# Nanobody design against a Fervidicoccus DUF429 protein

The target is a DUF429 domain-containing protein from Fervidicoccus, possibly a single domain of it.

Target sequence: MNSDLGKNRNLNLVTEKIMVFGIDLSLNRPSSICLHSWNEKKLQLVKVDGEEAILSVILSKSEDYDYLLVAIDAPLSLNEESGFRDLDRLALSLGCKVLPISMEPMKKLAETGSRLSMRIKNLLKNAIVFETHPWSAAKLLGFSNTEEMVEKILGIHLRGDDADAAACCLVGSMLLLGKAAELVSEDGEDIFVIPEVVQ

Starting nanobody (VHH): DVQLVESGGGVVQPGGSLRLSCVASGYTFSLNSFGWYRQAPGKEREKVAHISIFGRTTYADSAKGRFTISRDESKNTVYLQMNSLRPEDTAAYYCRAYDQTRGNAYWGQGTLVTVSS

The site spans the target's strands at A127–I128 and A180–S185, the acidic E186–E189 loop, helical L175 and L176, and an N-terminal loop. Numbering is sequential along each chain, not an antibody scheme. All structures and changes in binding here are predicted, not measured.

## 1. I53F and Y98G

The first mutant enlarges I53 in the binder's CDR2 and removes the Y98 ring in CDR3. The starting design has no reliable pose, so neither has known partners. The mutant is predicted to bind more weakly than the start. It also lacks a dependable pose, leaving the loss unexplained.

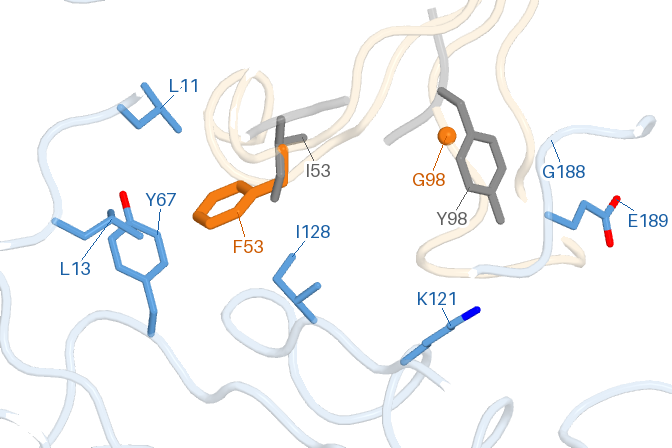
I53F and Y98G with target L13, Y67, I128 and E189; old side chains are gray, new ones orange and target residues blue. Dashes in these pictures mark polar contacts in a single prediction; some don't hold up in repeat predictions, and the text doesn't count them.

## 2. Q100R

Q100 in CDR3, with no established contacts, becomes a positively charged arginine. With Q100R, affinity is expected to decrease. The docking stays too uncertain to say why.

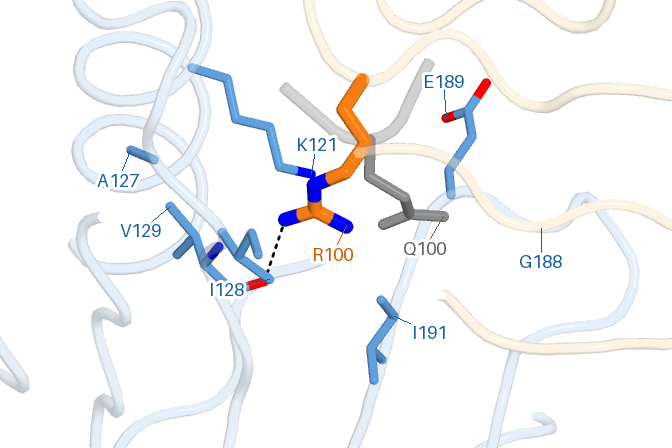
Q100R with target I128, G188, E189 and I191.

## 3. Y98Q and T101V

These CDR3 replacements, also at positions without known partners, trade a ring for an amide and a hydroxyl for a methyl. In silico, affinity declines relative to the start. No credible interface emerges.

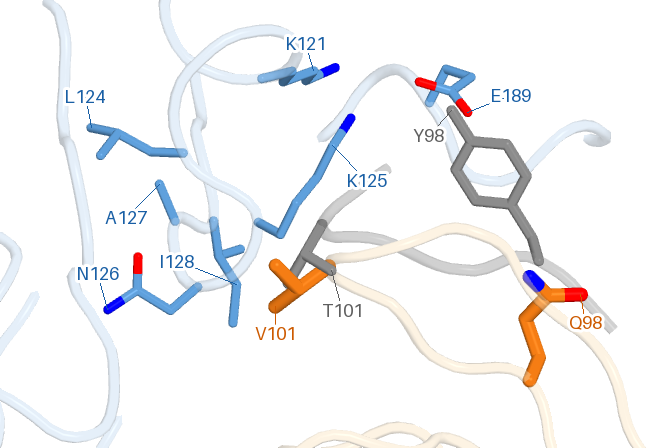
Y98Q and T101V with target K125, N126, I128 and E189.

## 4. F54L and R96Y

F54 in CDR2 shrinks and R96 in CDR3 loses its charge; neither has defined contacts. For this pair, predicted binding is lower. Without a trustworthy pose, the cause stays open.

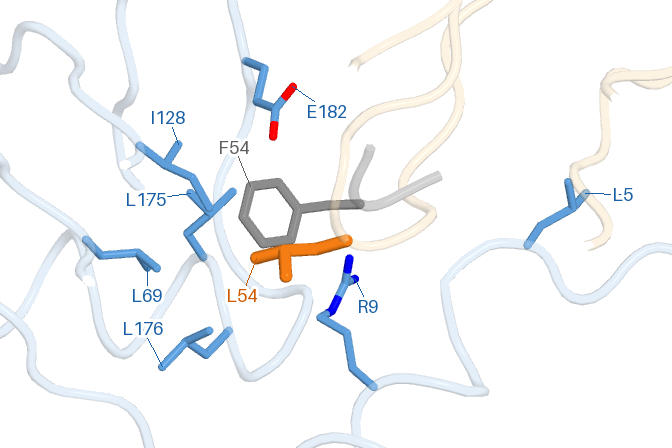
F54L with target L69, I128, L175 and L176.

## 5. F54L and Q100R

Leucine 54 and arginine 100 are now combined, again on the unplaced starting design. The mutant is predicted to show weaker binding than the start. Its placement remains unresolved too.

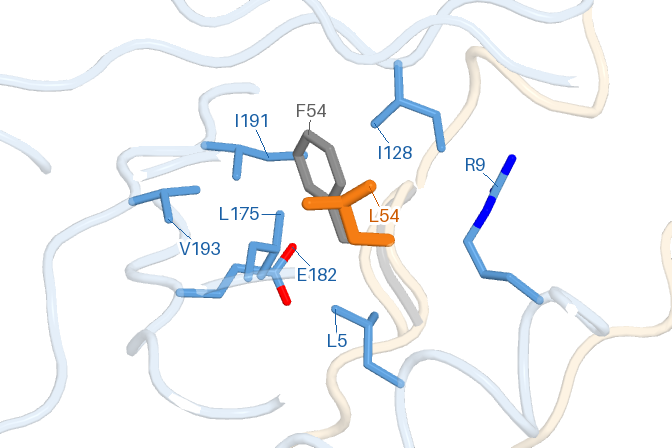
F54L with target I128, L175 and E182, the old binder overlaid on the new pose.

## 6. S33N and R102T

S33 in CDR1 grows and R102 in CDR3 becomes neutral, neither having known partners. Affinity is expected to stay put, and the starting design is retained. N33 grazes the target's G188 and I191, and T102 its K121 and K125, apparently too lightly to matter.

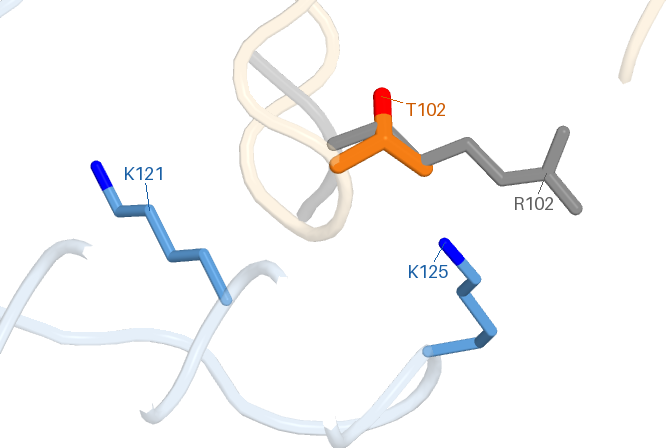
R102T with target K121 and K125.

## 7. S52G and R56Y

In CDR2, S52 loses its side chain and R56 becomes aromatic; their earlier contacts are unknown. In silico, affinity improves, making this the best design so far. Y56 rests on the target's A181 and E182, while G52 just reaches E182. A flat ring and a glycine may let the loop lie close to this strand, though their contributions cannot be separated.

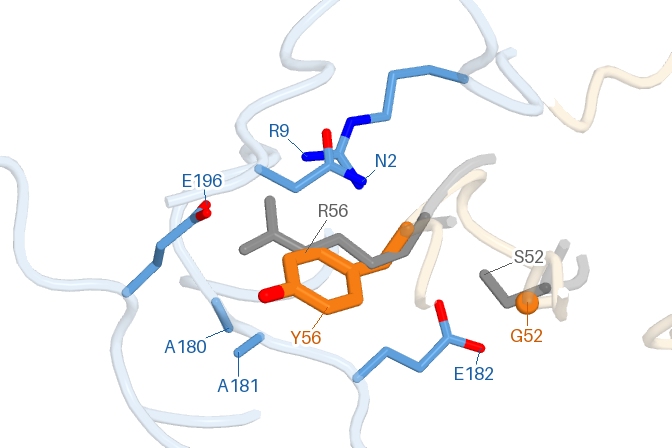
S52G and R56Y with target A180, A181 and E182.

## 8. Q100R

Q100R is tried on the new background, where the glutamine packs against the target's I191. Predicted binding is higher, and the replacement is kept.

R100 still lies against I191, adds packing on E189, and hydrogen-bonds to the backbone of G188 and E189. The binder's K47 gains a salt bridge to E186, while its R96 loses one to E189 and its R102 leaves the like-charged K125. Arginine's reach and hydrogen-bond donors plausibly suit the acidic loop, but given mutants 2 and 5, perhaps only once CDR2 is seated.

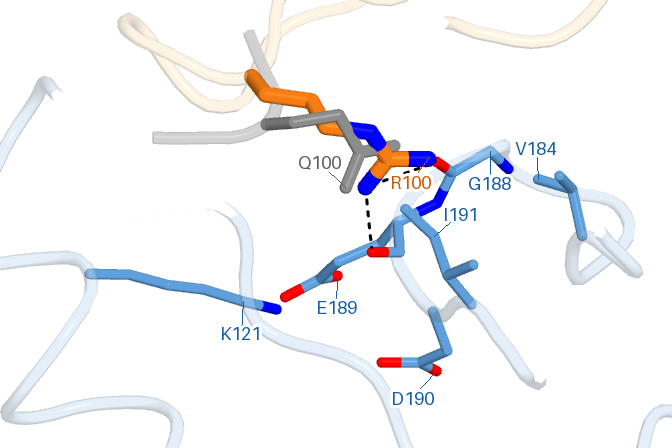
Q100R with target G188, E189 and I191.

## 9. Y98W

Y98, which packs against the target's G188 and E189, becomes tryptophan. The mutant is predicted to bind more weakly than the best design so far. W98 hydrogen-bonds to the D187 and G188 backbone, but the binder's L31 and F54 leave I128, and the K47–E186 salt bridge breaks. In this background, those losses may outweigh the gains.

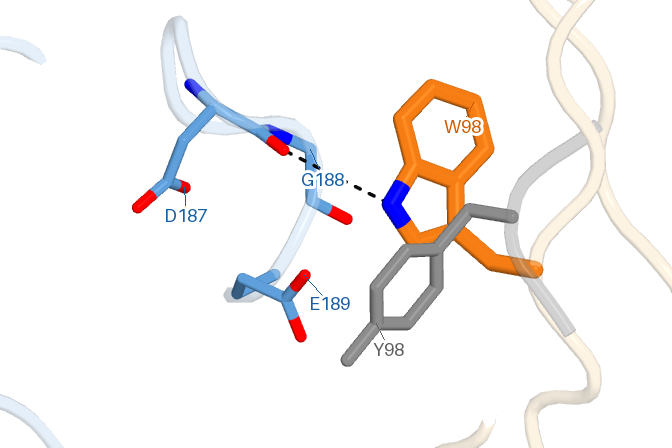
Y98W with target D187, G188 and E189.

## 10. S30K and T101Y

S30 in CDR1 hydrogen-bonds through its backbone to the target's R9, and T101 brushes K125. With both enlarged, affinity is expected to decrease. K30 only skims E16 and Y67, while Y101 packs on K121 and bonds to the A127 backbone. The pose moves and R100 loses its hydrogen bonds to the acidic loop, a likely cost.

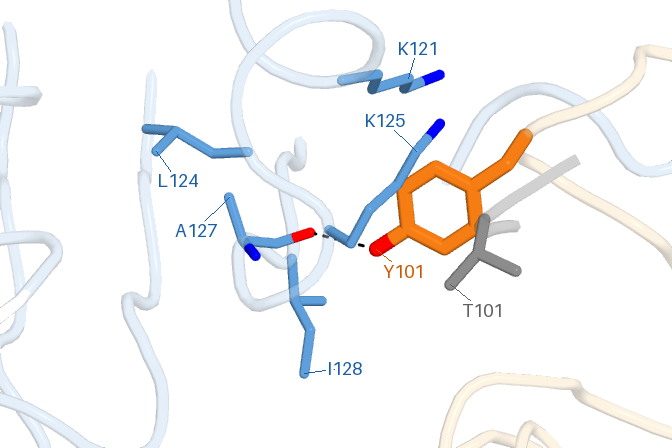
T101Y with target K121, K125 and A127, the old binder overlaid on the new pose.

## 11. S30Q and Y98N

Amide side chains replace S30, bonded to the target's R9, and Y98, resting on G188 and E189. In silico, affinity falls sharply. Q30 makes only glancing contact with N10 and Y67, N98 packs on G188 alone, and the K47–E186 salt bridge disappears. Thinner coverage of the loop and the lost R9 bond could both contribute.

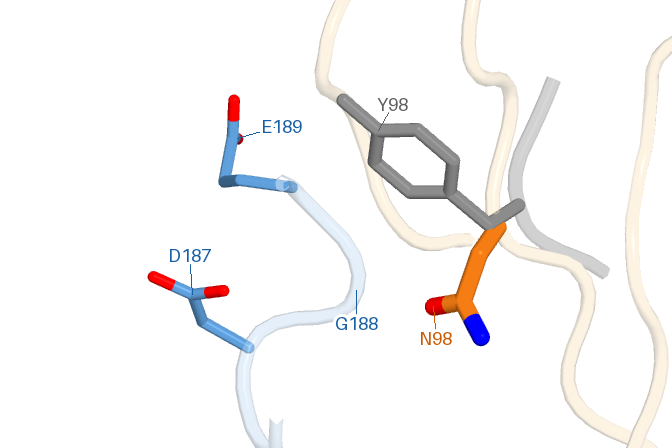
Y98N with target D187, G188 and E189.

## 12. G52W and G55K

Both CDR2 glycines receive large side chains. Each lightly touches the target's E182, and G55 also reaches R9. Predicted binding is much lower, and no reliable pose survives. There may be too little room beside the strand.

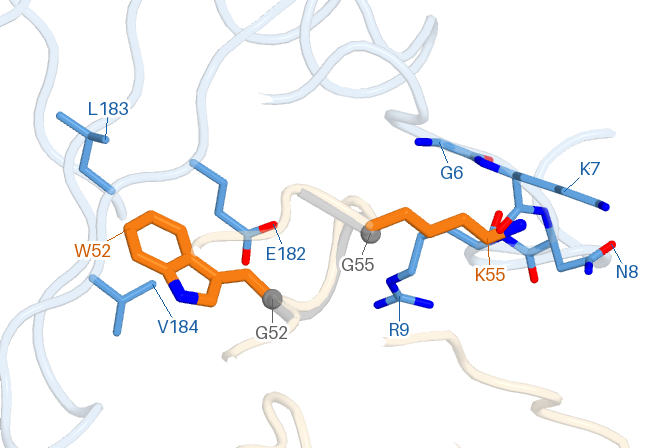
G52W and G55K with target R9, E182 and V184, the mutant overlaid on the earlier pose.

## 13. G52D and G55Q

The same glycines beside the target's E182 take smaller, polar replacements. This mutant is predicted to bind far more weakly than the best design so far. The pose again becomes uncertain. Since such different chemistries fare alike, at least one position probably needs glycine's size or backbone flexibility.

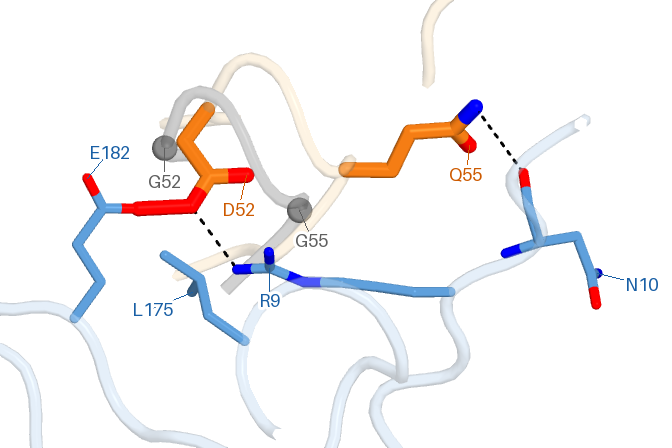
G52D and G55Q with target R9, N10 and E182.

## 14. R96Y and R100A

R96 hydrogen-bonds to the target's D187 backbone, while R100 bonds to G188 and E189 and packs against I191. With both replaced, affinity is expected to drop steeply. No dependable pose remains. Removing these donors and charges plausibly releases the acidic loop, though either replacement could dominate.

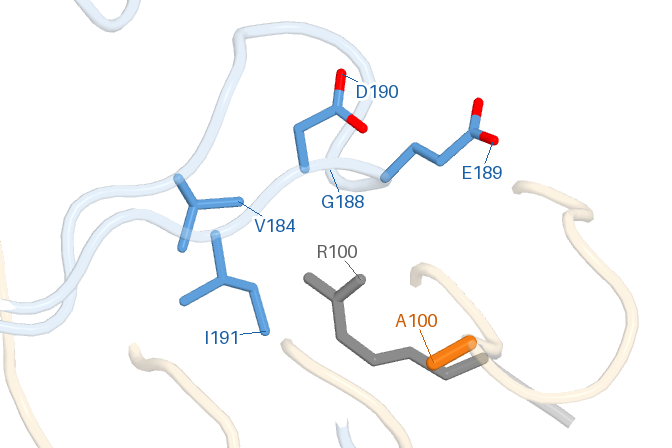
R100A with target G188, E189 and I191, the mutant overlaid on the earlier pose.

## 15. T58N

T58 in CDR2, which has no consistent target contact, becomes asparagine. In silico, affinity declines. N58 bonds to the target's E182 backbone and packs on V184, but the binder repositions, losing the I53–E182 hydrogen bond, L31's packing on I128 and the K47–E186 salt bridge. The new contacts seem to displace more useful ones.

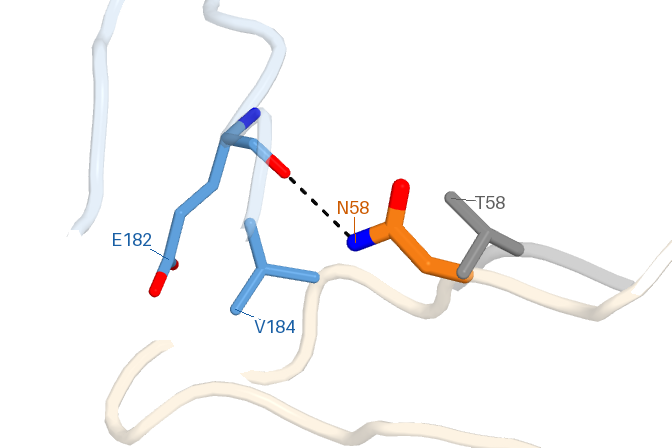
T58N with target E182 and V184.

## 16. F54Q and Y98W

F54 packs among the target's L69, I128, L175, L176 and E182, bonding to E182 through its backbone; Y98 rests on G188 and E189. For F54Q with Y98W, predicted binding is higher, and both are kept.

In a shifted pose, Q54 packs on L11 and G178 and hydrogen-bonds to the L176 backbone. W98 bonds to E189 and the D187 and G188 backbone. Framework residues Y37 and K47 gain hydrogen bonds along the target's V184–E186, although K47's salt bridge and R100's bond to E189 go. Comparison with mutant 9 shows that F54Q helps when W98 is present, perhaps by letting the binder settle differently. F54Q alone is untested.

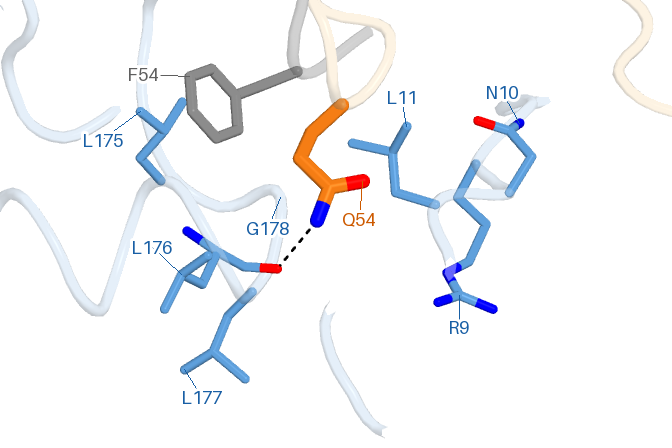
F54Q with target L11, L175, L176 and G178.

## The resulting design

Mutant 16 is the best overall, carrying S52G, F54Q, R56Y, Y98W and Q100R. It is predicted to bind far better than the start, with a confidently modelled interface.

Final sequence: DVQLVESGGGVVQPGGSLRLSCVASGYTFSLNSFGWYRQAPGKEREKVAHIGIQGYTTYADSAKGRFTISRDESKNTVYLQMNSLRPEDTAAYYCRAWDRTRGNAYWGQGTLVTVSS

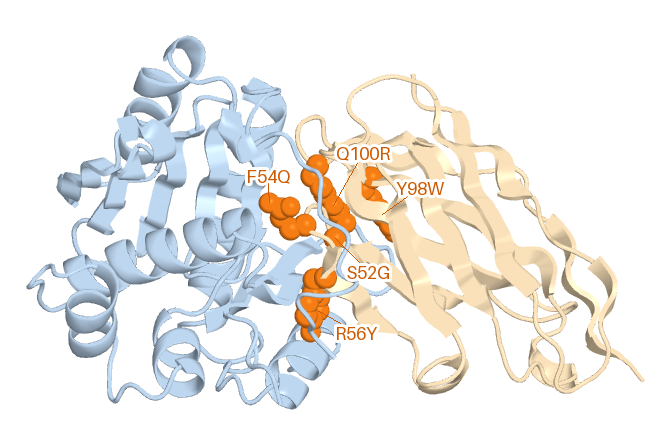
The final complex, target pale blue and binder pale orange, with changed side chains as orange spheres.

## What the target wants

The predictions favor a compact CDR2 against the target's A181–E182 strand: glycines at 52 and 55, a tyrosine at 56, and I53 packing on L175 while its backbone bonds to E182. At 54, they favor glutamine reaching the L176 backbone, at least alongside W98.

At the acidic loop, they favor hydrogen-bond donors, many directed at the target's backbone: R96, W98 and R100 in CDR3, supported by framework Y37 and K47. R96 also forms a salt bridge with E189. Packing by the binder's L31, R100 and T101 covers the target's L13, Y67, I128 and I191.

The predictions disfavor filling both CDR2 glycines, removing both arginines at 96 and 100, asparagine at 58, and the paired replacements involving S30. Background matters, since Q100R and Y98W are each predicted to weaken binding when first tried singly, yet both belong in the best combination.